# Reading the interface between a minibinder and CusF

The target is the copper and silver efflux protein CusF from Roseobacteraceae: MKHFVFAAALALAAAPALADGHFADGTITKIDPQWNKLTIDHGPLANLDMPAMRMVFEVSESVAIDDLAEGDRISFAADRVNGKLTVVEMAR

The starting design is a helical minibinder of 94 residues: SMAAVMAVVQKALKEVMEENAEELVKKYEEALKKGKDKISKKEINKLFRKVRRRVEKRLGRKLTPKELMQAKMYVESQLLPGGLLDDLYKKYNQ

Predicted complex (target, then binder):
């Protein structure tokens, strides 16, 4: 019965290792919890063929933003989710 | 290159926003008062058509479908809280 192993393997500790996107560097310039958005002044996003610029992103449910502040330098992975630019993984 | 095209898009957006600043800021403020995070889709499309026209004139060619997708994504991002329109709105509220 392999489904019990899946339940025990809730990927709480492995989340950073499961991201398929490229990590980019950026500085947070605005945090909007009411819209679930971050504004990031970021370096190139190679996986999206996007140059360095400031963009507003959606935030994936898997990314915690409650301990971020404006001016924080972050490393993040972005992708298109349902046609919207989305932060899908973050490291600090 | 995509980076060169996006640089032209960035400049065009700033110019078009400055030329239409009062109207855009008013529409943005109205949207915020209604609990929305952006101006209407009609206004976004109107603005994007102005930006596209300016970009294509400067480049001397039409944008490819990929370039259009990137340009529209960038422009829409800049019309959200944290983007260029929000910067302009904050300047008007000083």
């Amino acid at each position: 019965m392999k489904h019990f192993v899946f339940a025990a393997a809730l990927a709480l500790a492995a989340a950073p290792a499961l991201a398929d996107g490229h990590f980019a560097d950026g500085t947070i310039t605005k945090i909007d919890p009411q819209w679930n958005k971050l504004t990031i002044d970021h370096g190139p996003l190679a996986n999206l063929d996007m140059p360095a610029m400031r963009m507003v992103f959606e935030v994936s449910e898997s990314v915690a933003i409650d301990d971020l502040a404006e001016g924080d330098r972050i490393s993040f992975a972005a992708d298109r989710v349902n046609g919207k630019l989305t932060v899908v993984e973050m490291a600090r | 290159s995509m980076a060169a095209v996006m640089a032209v898009v960035q400049k065009a957006l700033k110019e078009v926003m400055e030329e239409n600043a009062e109207e855009l800021v008013k529409k943005y403020e109205e949207a915020l008062k209604k609990g929305k995070d952006k101006i209407s889709k009609k206004e976004i499309n109107k603005l994007f058509r102005k930006v596209r026209r300016r970009v294509e004139k400067r480049l001397g060619r039409k944008l490819t479908p990929k370039e259009l997708m990137q340009a529209k994504m960038y422009v829409e991002s800049q019309l959200l809280p944290g983007g260029l329109l929000d910067d302009l709105y904050k300047k008007y509220n000083q």

The site on CusF includes a loop carrying Asp49, Met50 and Pro51, a strand running through Met53, Arg54, Met55 and Val56, and Trp35 in a helical segment near Lys37. The structures and outcomes here are all computed, and none is measured.

Each mutant carries one or more replacements in the binder and is compared with the template, the best design up to that point.

## Helix 1 and the C-terminal helices

What does Met6Val do in helix 1?

Prediction: It strengthens binding, and this mutant becomes the template. Met6 rests against the target's Pro51 and Met53; valine keeps both and adds Met50. The binder's Ala3 also meets Pro51, so the shorter side chain may let the helix settle against this nonpolar patch.

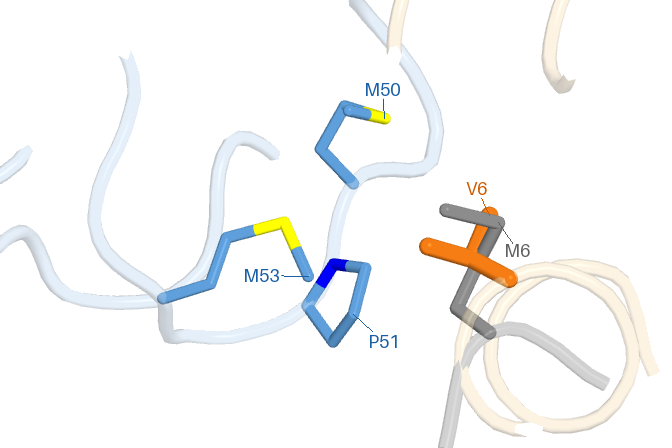
Met6Val beside the target's Met50, Pro51 and Met53, with the old side chain gray, the new one orange and target residues blue. These views use one predicted model apiece and draw its polar contacts as dashes; the discussion ignores those that don't recur across predictions.

How does Leu32Lys, farther along helix 1, fare?

Prediction: Affinity falls, so the template stays. Leucine only grazes the target's Trp35, and lysine makes no lasting contact. Even a light nonpolar touch on the ring may matter, or leucine may support the binder's own fold.

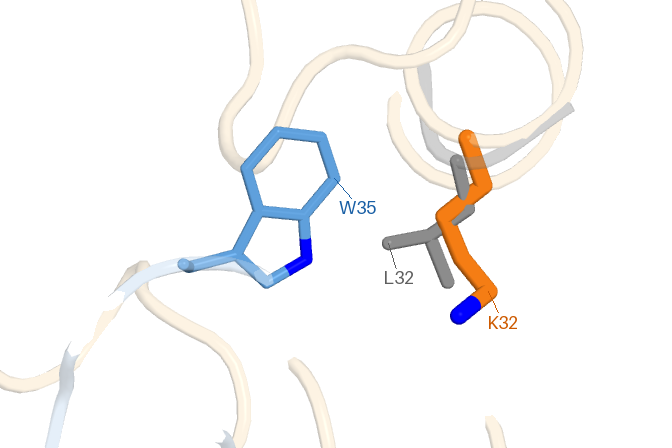
Leu32Lys near the target's Trp35.

What follows from combining Met69Ala in helix 3 with Asp87Glu and Tyr92Arg in helix 4?

Prediction: Together they boost binding, and all three enter the template. Alanine gives up Met69's packing against the target's Arg80, glutamate preserves Asp87's salt bridge to the target's Arg54, and position 92 has no steady contact in either form. Elsewhere, the binder's Ser77 regains contact with the target's Met55. These shifts do not clearly explain the gain, and no single replacement can take the credit.

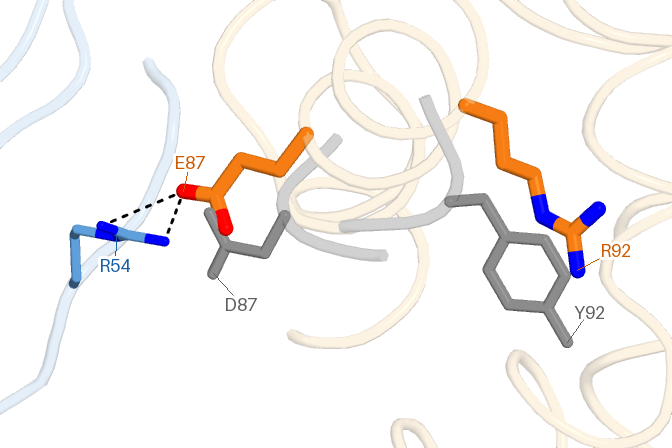
Asp87Glu and Tyr92Arg, with the target's Arg54.

In this new setting, what about reversing the first replacement with Val6Met?

Prediction: Affinity rises, and methionine returns to the template. Both side chains now lie against the target's Pro51 and Met53, but with methionine the binder's Tyr74 also engages the target's Met55. Since the preference has flipped, the best size at position 6 seems to depend on the rest of the binder.

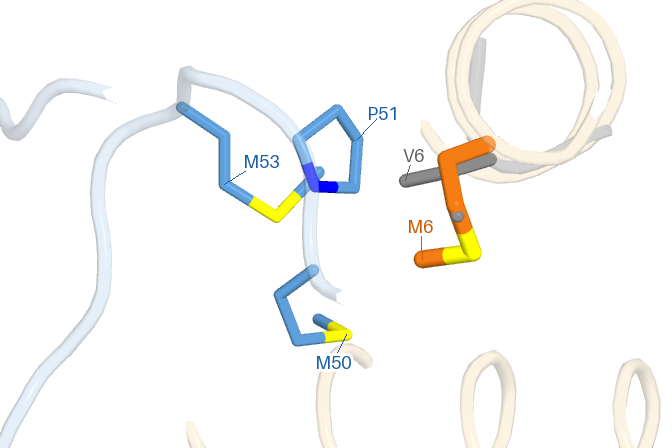
Val6Met beside the target's Met50, Pro51 and Met53.

## The rim of the interface

How does helix 3 respond to Glu76Leu?

Prediction: This mutant is a weaker binder and is set aside. Glutamate sits at the fringe of the target's Arg80, while leucine finds no steady partner. The binder's Ala3 and Gln70 also lose their packing on the target's Pro51 and Met50. Removing a negative charge near arginine may be the cost.

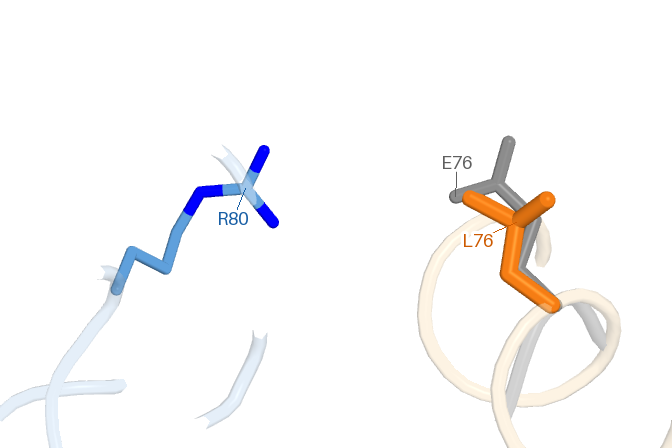
Glu76Leu near the target's Arg80.

And Glu76Asp at the same position?

Prediction: Binding is essentially unchanged, and the template keeps glutamate. Aspartate also lacks steady contact with the target's Arg80, so losing that touch cannot alone explain the leucine result. An acidic, or simply polar, side chain appears to suit this spot.

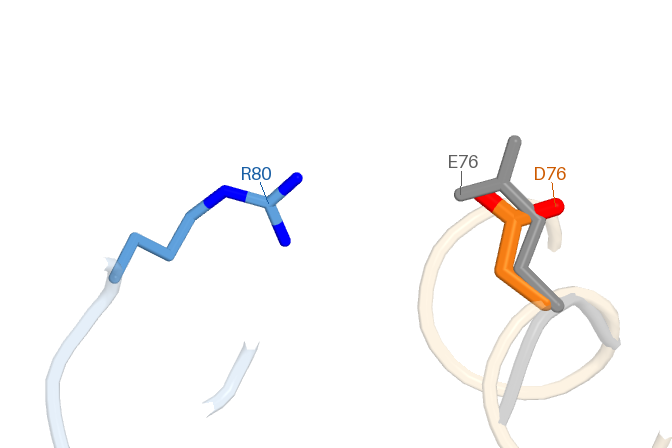
Glu76Asp near the target's Arg80.

Does Lys90His in helix 4 make a difference?

Prediction: Affinity holds level, and the template stands. Neither side chain stays in contact with the target, so there is little to gain or lose.

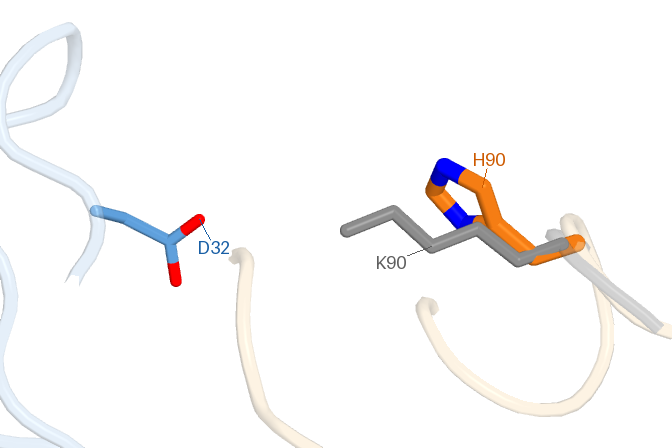
Lys90His, with the target's Asp32.

What happens with Ala3Gly, at the start of helix 1?

Prediction: Binding is about the same, and alanine stays. Its methyl group rests on the target's Pro51, which glycine only skims, so that contact seems dispensable. Meanwhile the binder's Met73 takes over from Tyr74 against the target's Met55.

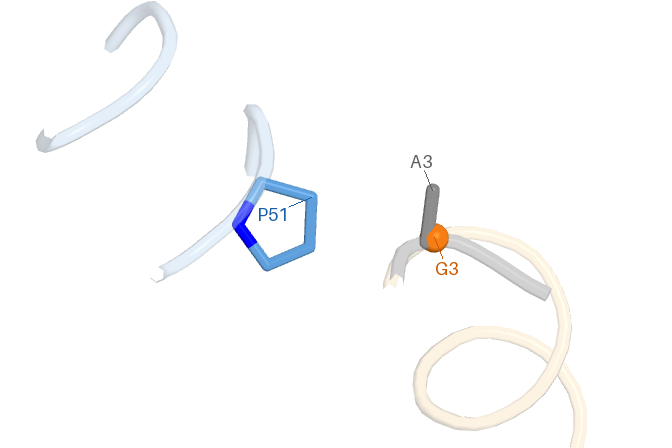
Ala3Gly beside the target's Pro51.

What about reversing a charge in helix 4 with Lys90Glu?

Prediction: Affinity hardly moves, and the replacement is not kept. Where lysine has no steady partner, glutamate forms a salt bridge with the target's Lys30. An ion pair at the rim may earn little because water already solvates both charges well.

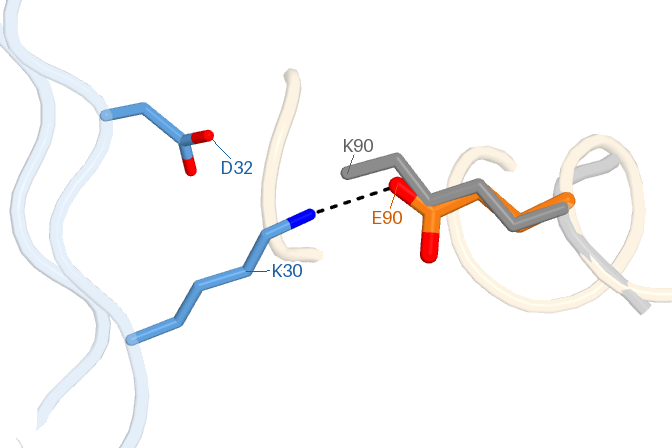
Lys90Glu, with the target's Lys30 and Asp32.

## Around the target's Trp35 and its methionines

What is the combined effect of Gln10Val in helix 1 and the loop replacements Gly35Glu and Asp37Leu?

Prediction: They sharply diminish binding, and none is retained. Positions 10 and 35 still just brush the target's Met53 and Trp35, respectively. Leucine keeps Asp37's packing on Trp35 but cannot form its salt bridge to the target's Lys37, and the binder's Leu32 and Pro81 come away from Trp35. The lost charge or a disturbed loop could contribute, but the three effects cannot be separated.

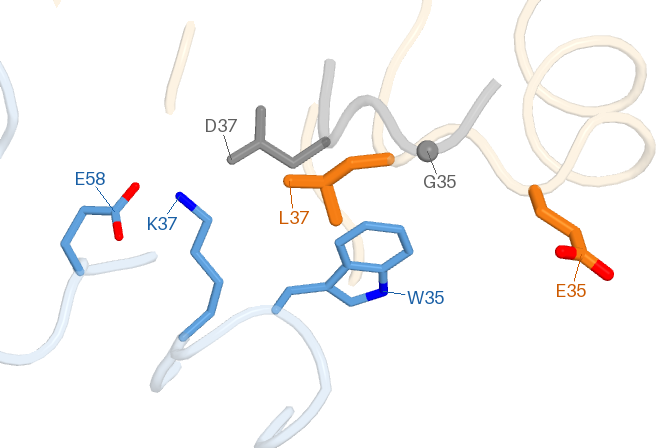
Asp37Leu and Gly35Glu, with the target's Trp35, Lys37 and Glu58.

How does a mutant with Gln10Trp, Gln70Trp in helix 3 and Gly82Glu in the following loop perform?

Prediction: Affinity falls steeply, and the template is unchanged. In the template, Gln10 lightly meets the target's Met53, Gln70 hydrogen-bonds to the backbone of the target's Leu48 and Asp49, and Gly82's backbone bonds to the target's Thr39. The mutant cannot be placed on the target with confidence, so its contacts are unknown. Crowding by the three larger side chains is one possibility.

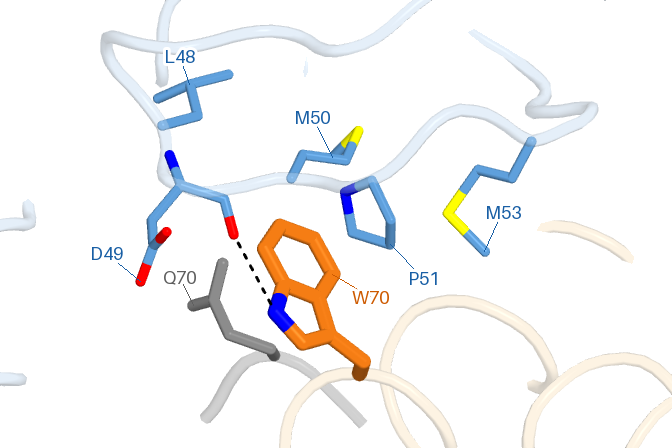
Gln70Trp, with the target's Leu48, Asp49, Met50, Pro51 and Met53.

What does Met73Glu do in the middle of helix 3?

Prediction: It weakens binding, so methionine remains. Met73 nestles against the target's Met50, Arg80 and Leu85. Glutamate gains a salt bridge to Arg80 and still meets Leu85, but loses Met50, while the binder's Gln70 loses its bond to the target's Leu48. The ion pair probably fails to repay the cost of putting a charge among nonpolar groups.

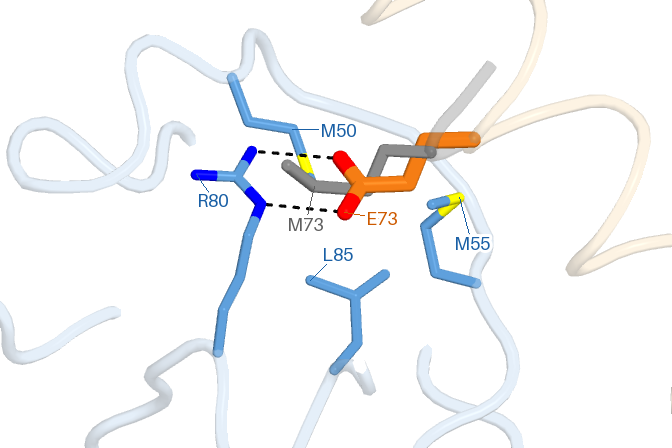
Met73Glu, with the target's Met50, Met55, Arg80 and Leu85.

## Helix 4 and the N-terminus

How does the charge reversal Glu87Lys turn out?

Prediction: Binding shows no clear change, and glutamate stays. In the template it bridges to the target's Lys30 and Arg54; lysine loses those pairings and brings a like charge close to Arg54. These salt bridges evidently contribute little, perhaps because they are exposed to water.

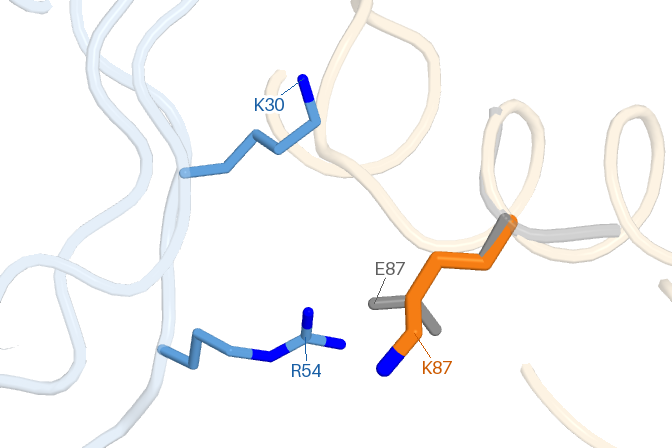
Glu87Lys, with the target's Lys30 and Arg54.

What about Leu84His, earlier in the same helix?

Prediction: The mutant binds about as well as the template, which is retained. Leucine makes only a glancing contact with the target's Arg54, and histidine makes no steady one, consistent with a minor role at the interface.

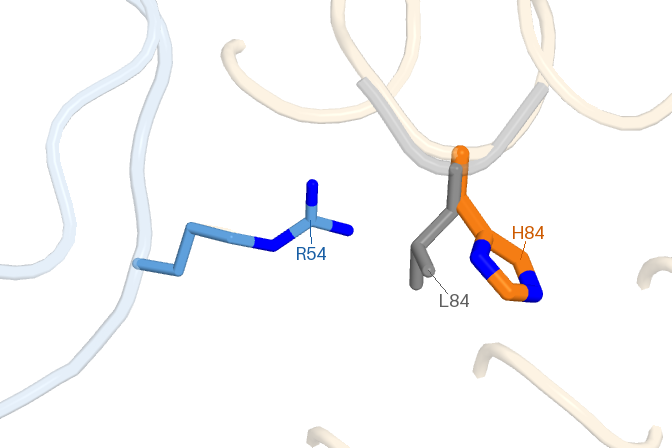
Leu84His near the target's Arg54.

Does Met2Lys alter binding?

Prediction: Affinity stays much the same, and lysine is not adopted. Methionine skirts the target's Asp49 and Pro51, whereas lysine lies against Asp49 and forms a salt bridge with it. The binder's Ala3 leaves Pro51, so the changes may offset each other, or both may be minor.

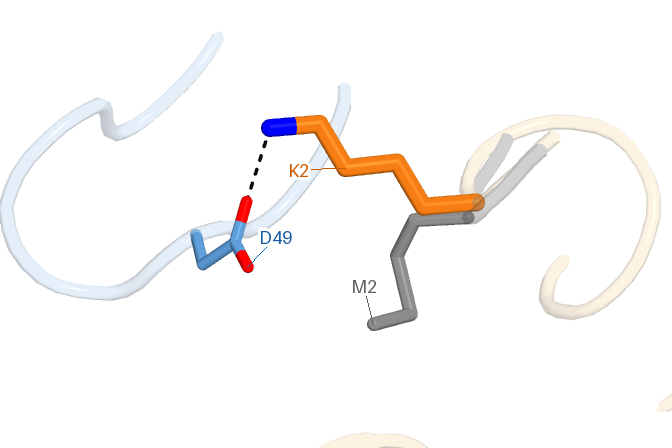
Met2Lys near the target's Asp49, with the old binder laid onto the new pose.

## The binder's loops

What does the binder's Asp37Ala do on its own?

Prediction: It diminishes binding, and aspartate is kept. Alanine still touches the target's Trp35 and removes a like charge near the target's Glu58, but it gives up the salt bridge to the target's Lys37. This ion pair seems to matter, in keeping with the earlier mutant containing Asp37Leu.

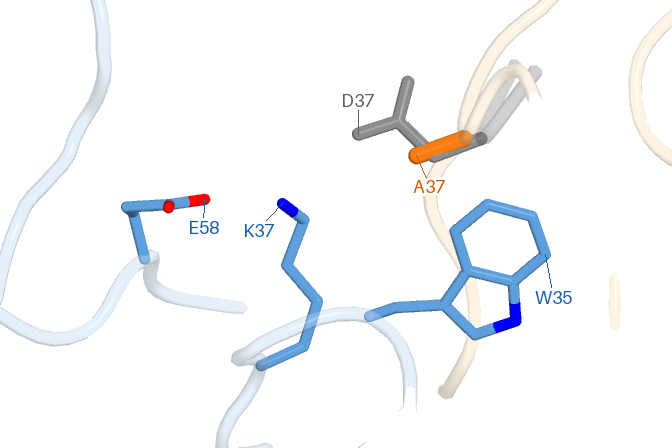
Asp37Ala, with the target's Trp35, Lys37 and Glu58.

How does Gly83Ile fare in the loop after helix 3?

Prediction: The mutant is a much weaker binder and is dropped. Glycine just reaches the target's Val56, while isoleucine presses against the target's Thr39, Arg54, Met55 and Val56. However, the binder's Tyr74 loses the target's Met55, and Ala3 loses Pro51. The branched side chain may wedge the partners apart or strain a turn that needs glycine's flexibility.

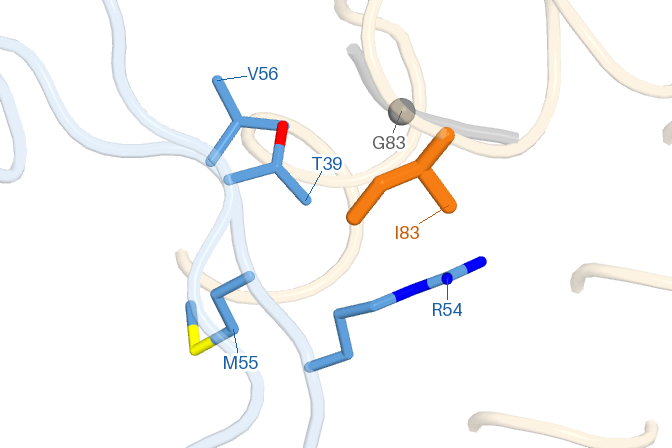
Gly83Ile, with the target's Thr39, Arg54, Met55 and Val56.

What comes of Asp37Asn, Gln70His and Leu80Glu together?

Prediction: They greatly weaken binding, so the template stands. Asparagine stays on the target's Trp35 without the salt bridge to Lys37. Histidine preserves Gln70's bonds to the backbone of the target's Leu48 and Asp49. Glutamate trades Leu80's packing on the target's Lys37 and Val56 for a salt bridge to that lysine, and the binder's Tyr74 and Ser77 both lose the target's Met55. Lost nonpolar packing is a plausible cause, though no replacement is isolated here.

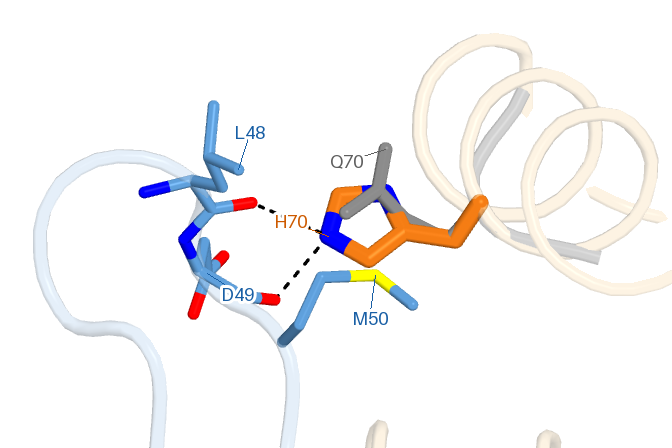
Gln70His, with the target's Leu48, Asp49 and Met50.

What is the effect of Pro81Asn?

Prediction: Affinity drops a long way, and proline stays. Its ring lies against the target's Trp35; the asparagine residue instead makes a backbone hydrogen bond to the target's Lys37. The binder's Ser77 and Ala3 also lose their packing on the target's Met55 and Pro51. Proline probably supplies both a nonpolar face for tryptophan and stiffness for the loop.

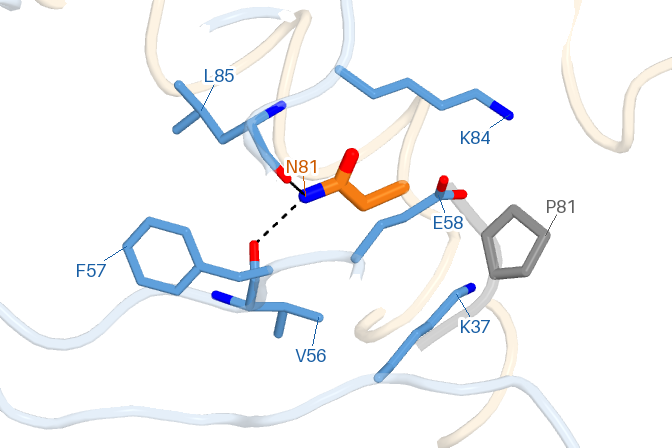
Pro81Asn, with the target's Lys37, Val56, Phe57, Glu58, Lys84 and Leu85, and the old binder laid onto the new pose.

## What CusF wants from a binder

The best design overall differs from the start by Met69Ala, Asp87Glu and Tyr92Arg. It is expected to be a much stronger binder than the starting design, and its interface is modelled with confidence.

Its sequence is: SMAAVMAVVQKALKEVMEENAEELVKKYEEALKKGKDKISKKEINKLFRKVRRRVEKRLGRKLTPKELAQAKMYVESQLLPGGLLDELYKKRNQ

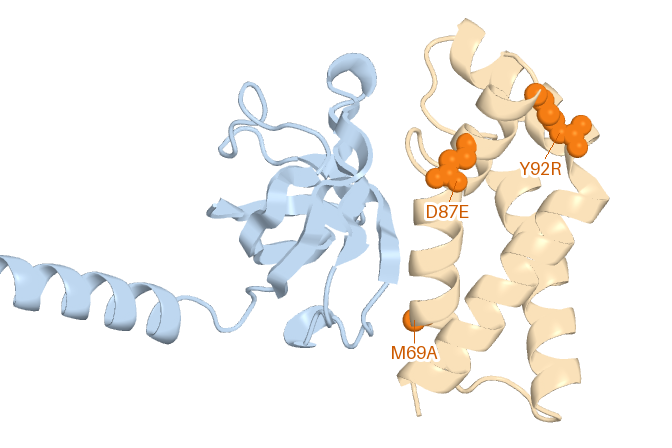
The final complex, with the target pale blue, the binder pale orange and side chains that differ from the start as orange spheres.

The predictions favor nonpolar cover for the target's methionine-rich surface. The binder's Met6 covers Pro51 and Met53, Met73 covers Met50 and Leu85, and Tyr74 covers Met53 and Met55. Alongside them, the binder's Gln70, Ser77 and Gln78 hydrogen-bond to the target's backbone, although none of these three, nor Tyr74, is tested alone.

Around the target's Trp35, they favor leucine at binder position 32, proline at 81 and aspartate at 37, which pairs with the target's Lys37. The loop after helix 3 does best as it is, with glycine at 83 and Leu80 against the target's Val56, though the evidence for Leu80 comes from a combined mutant. Binder position 76 suits an acidic residue, while 2, 3, 84, 87 and 90 tolerate the single replacements tried in the final background.

The predictions argue against adding bulk at position 83, removing the proline at 81 or the charge at 37, and trading nonpolar packing for a salt bridge. Extra ion pairs at the rim bring no clear gain in predicted affinity.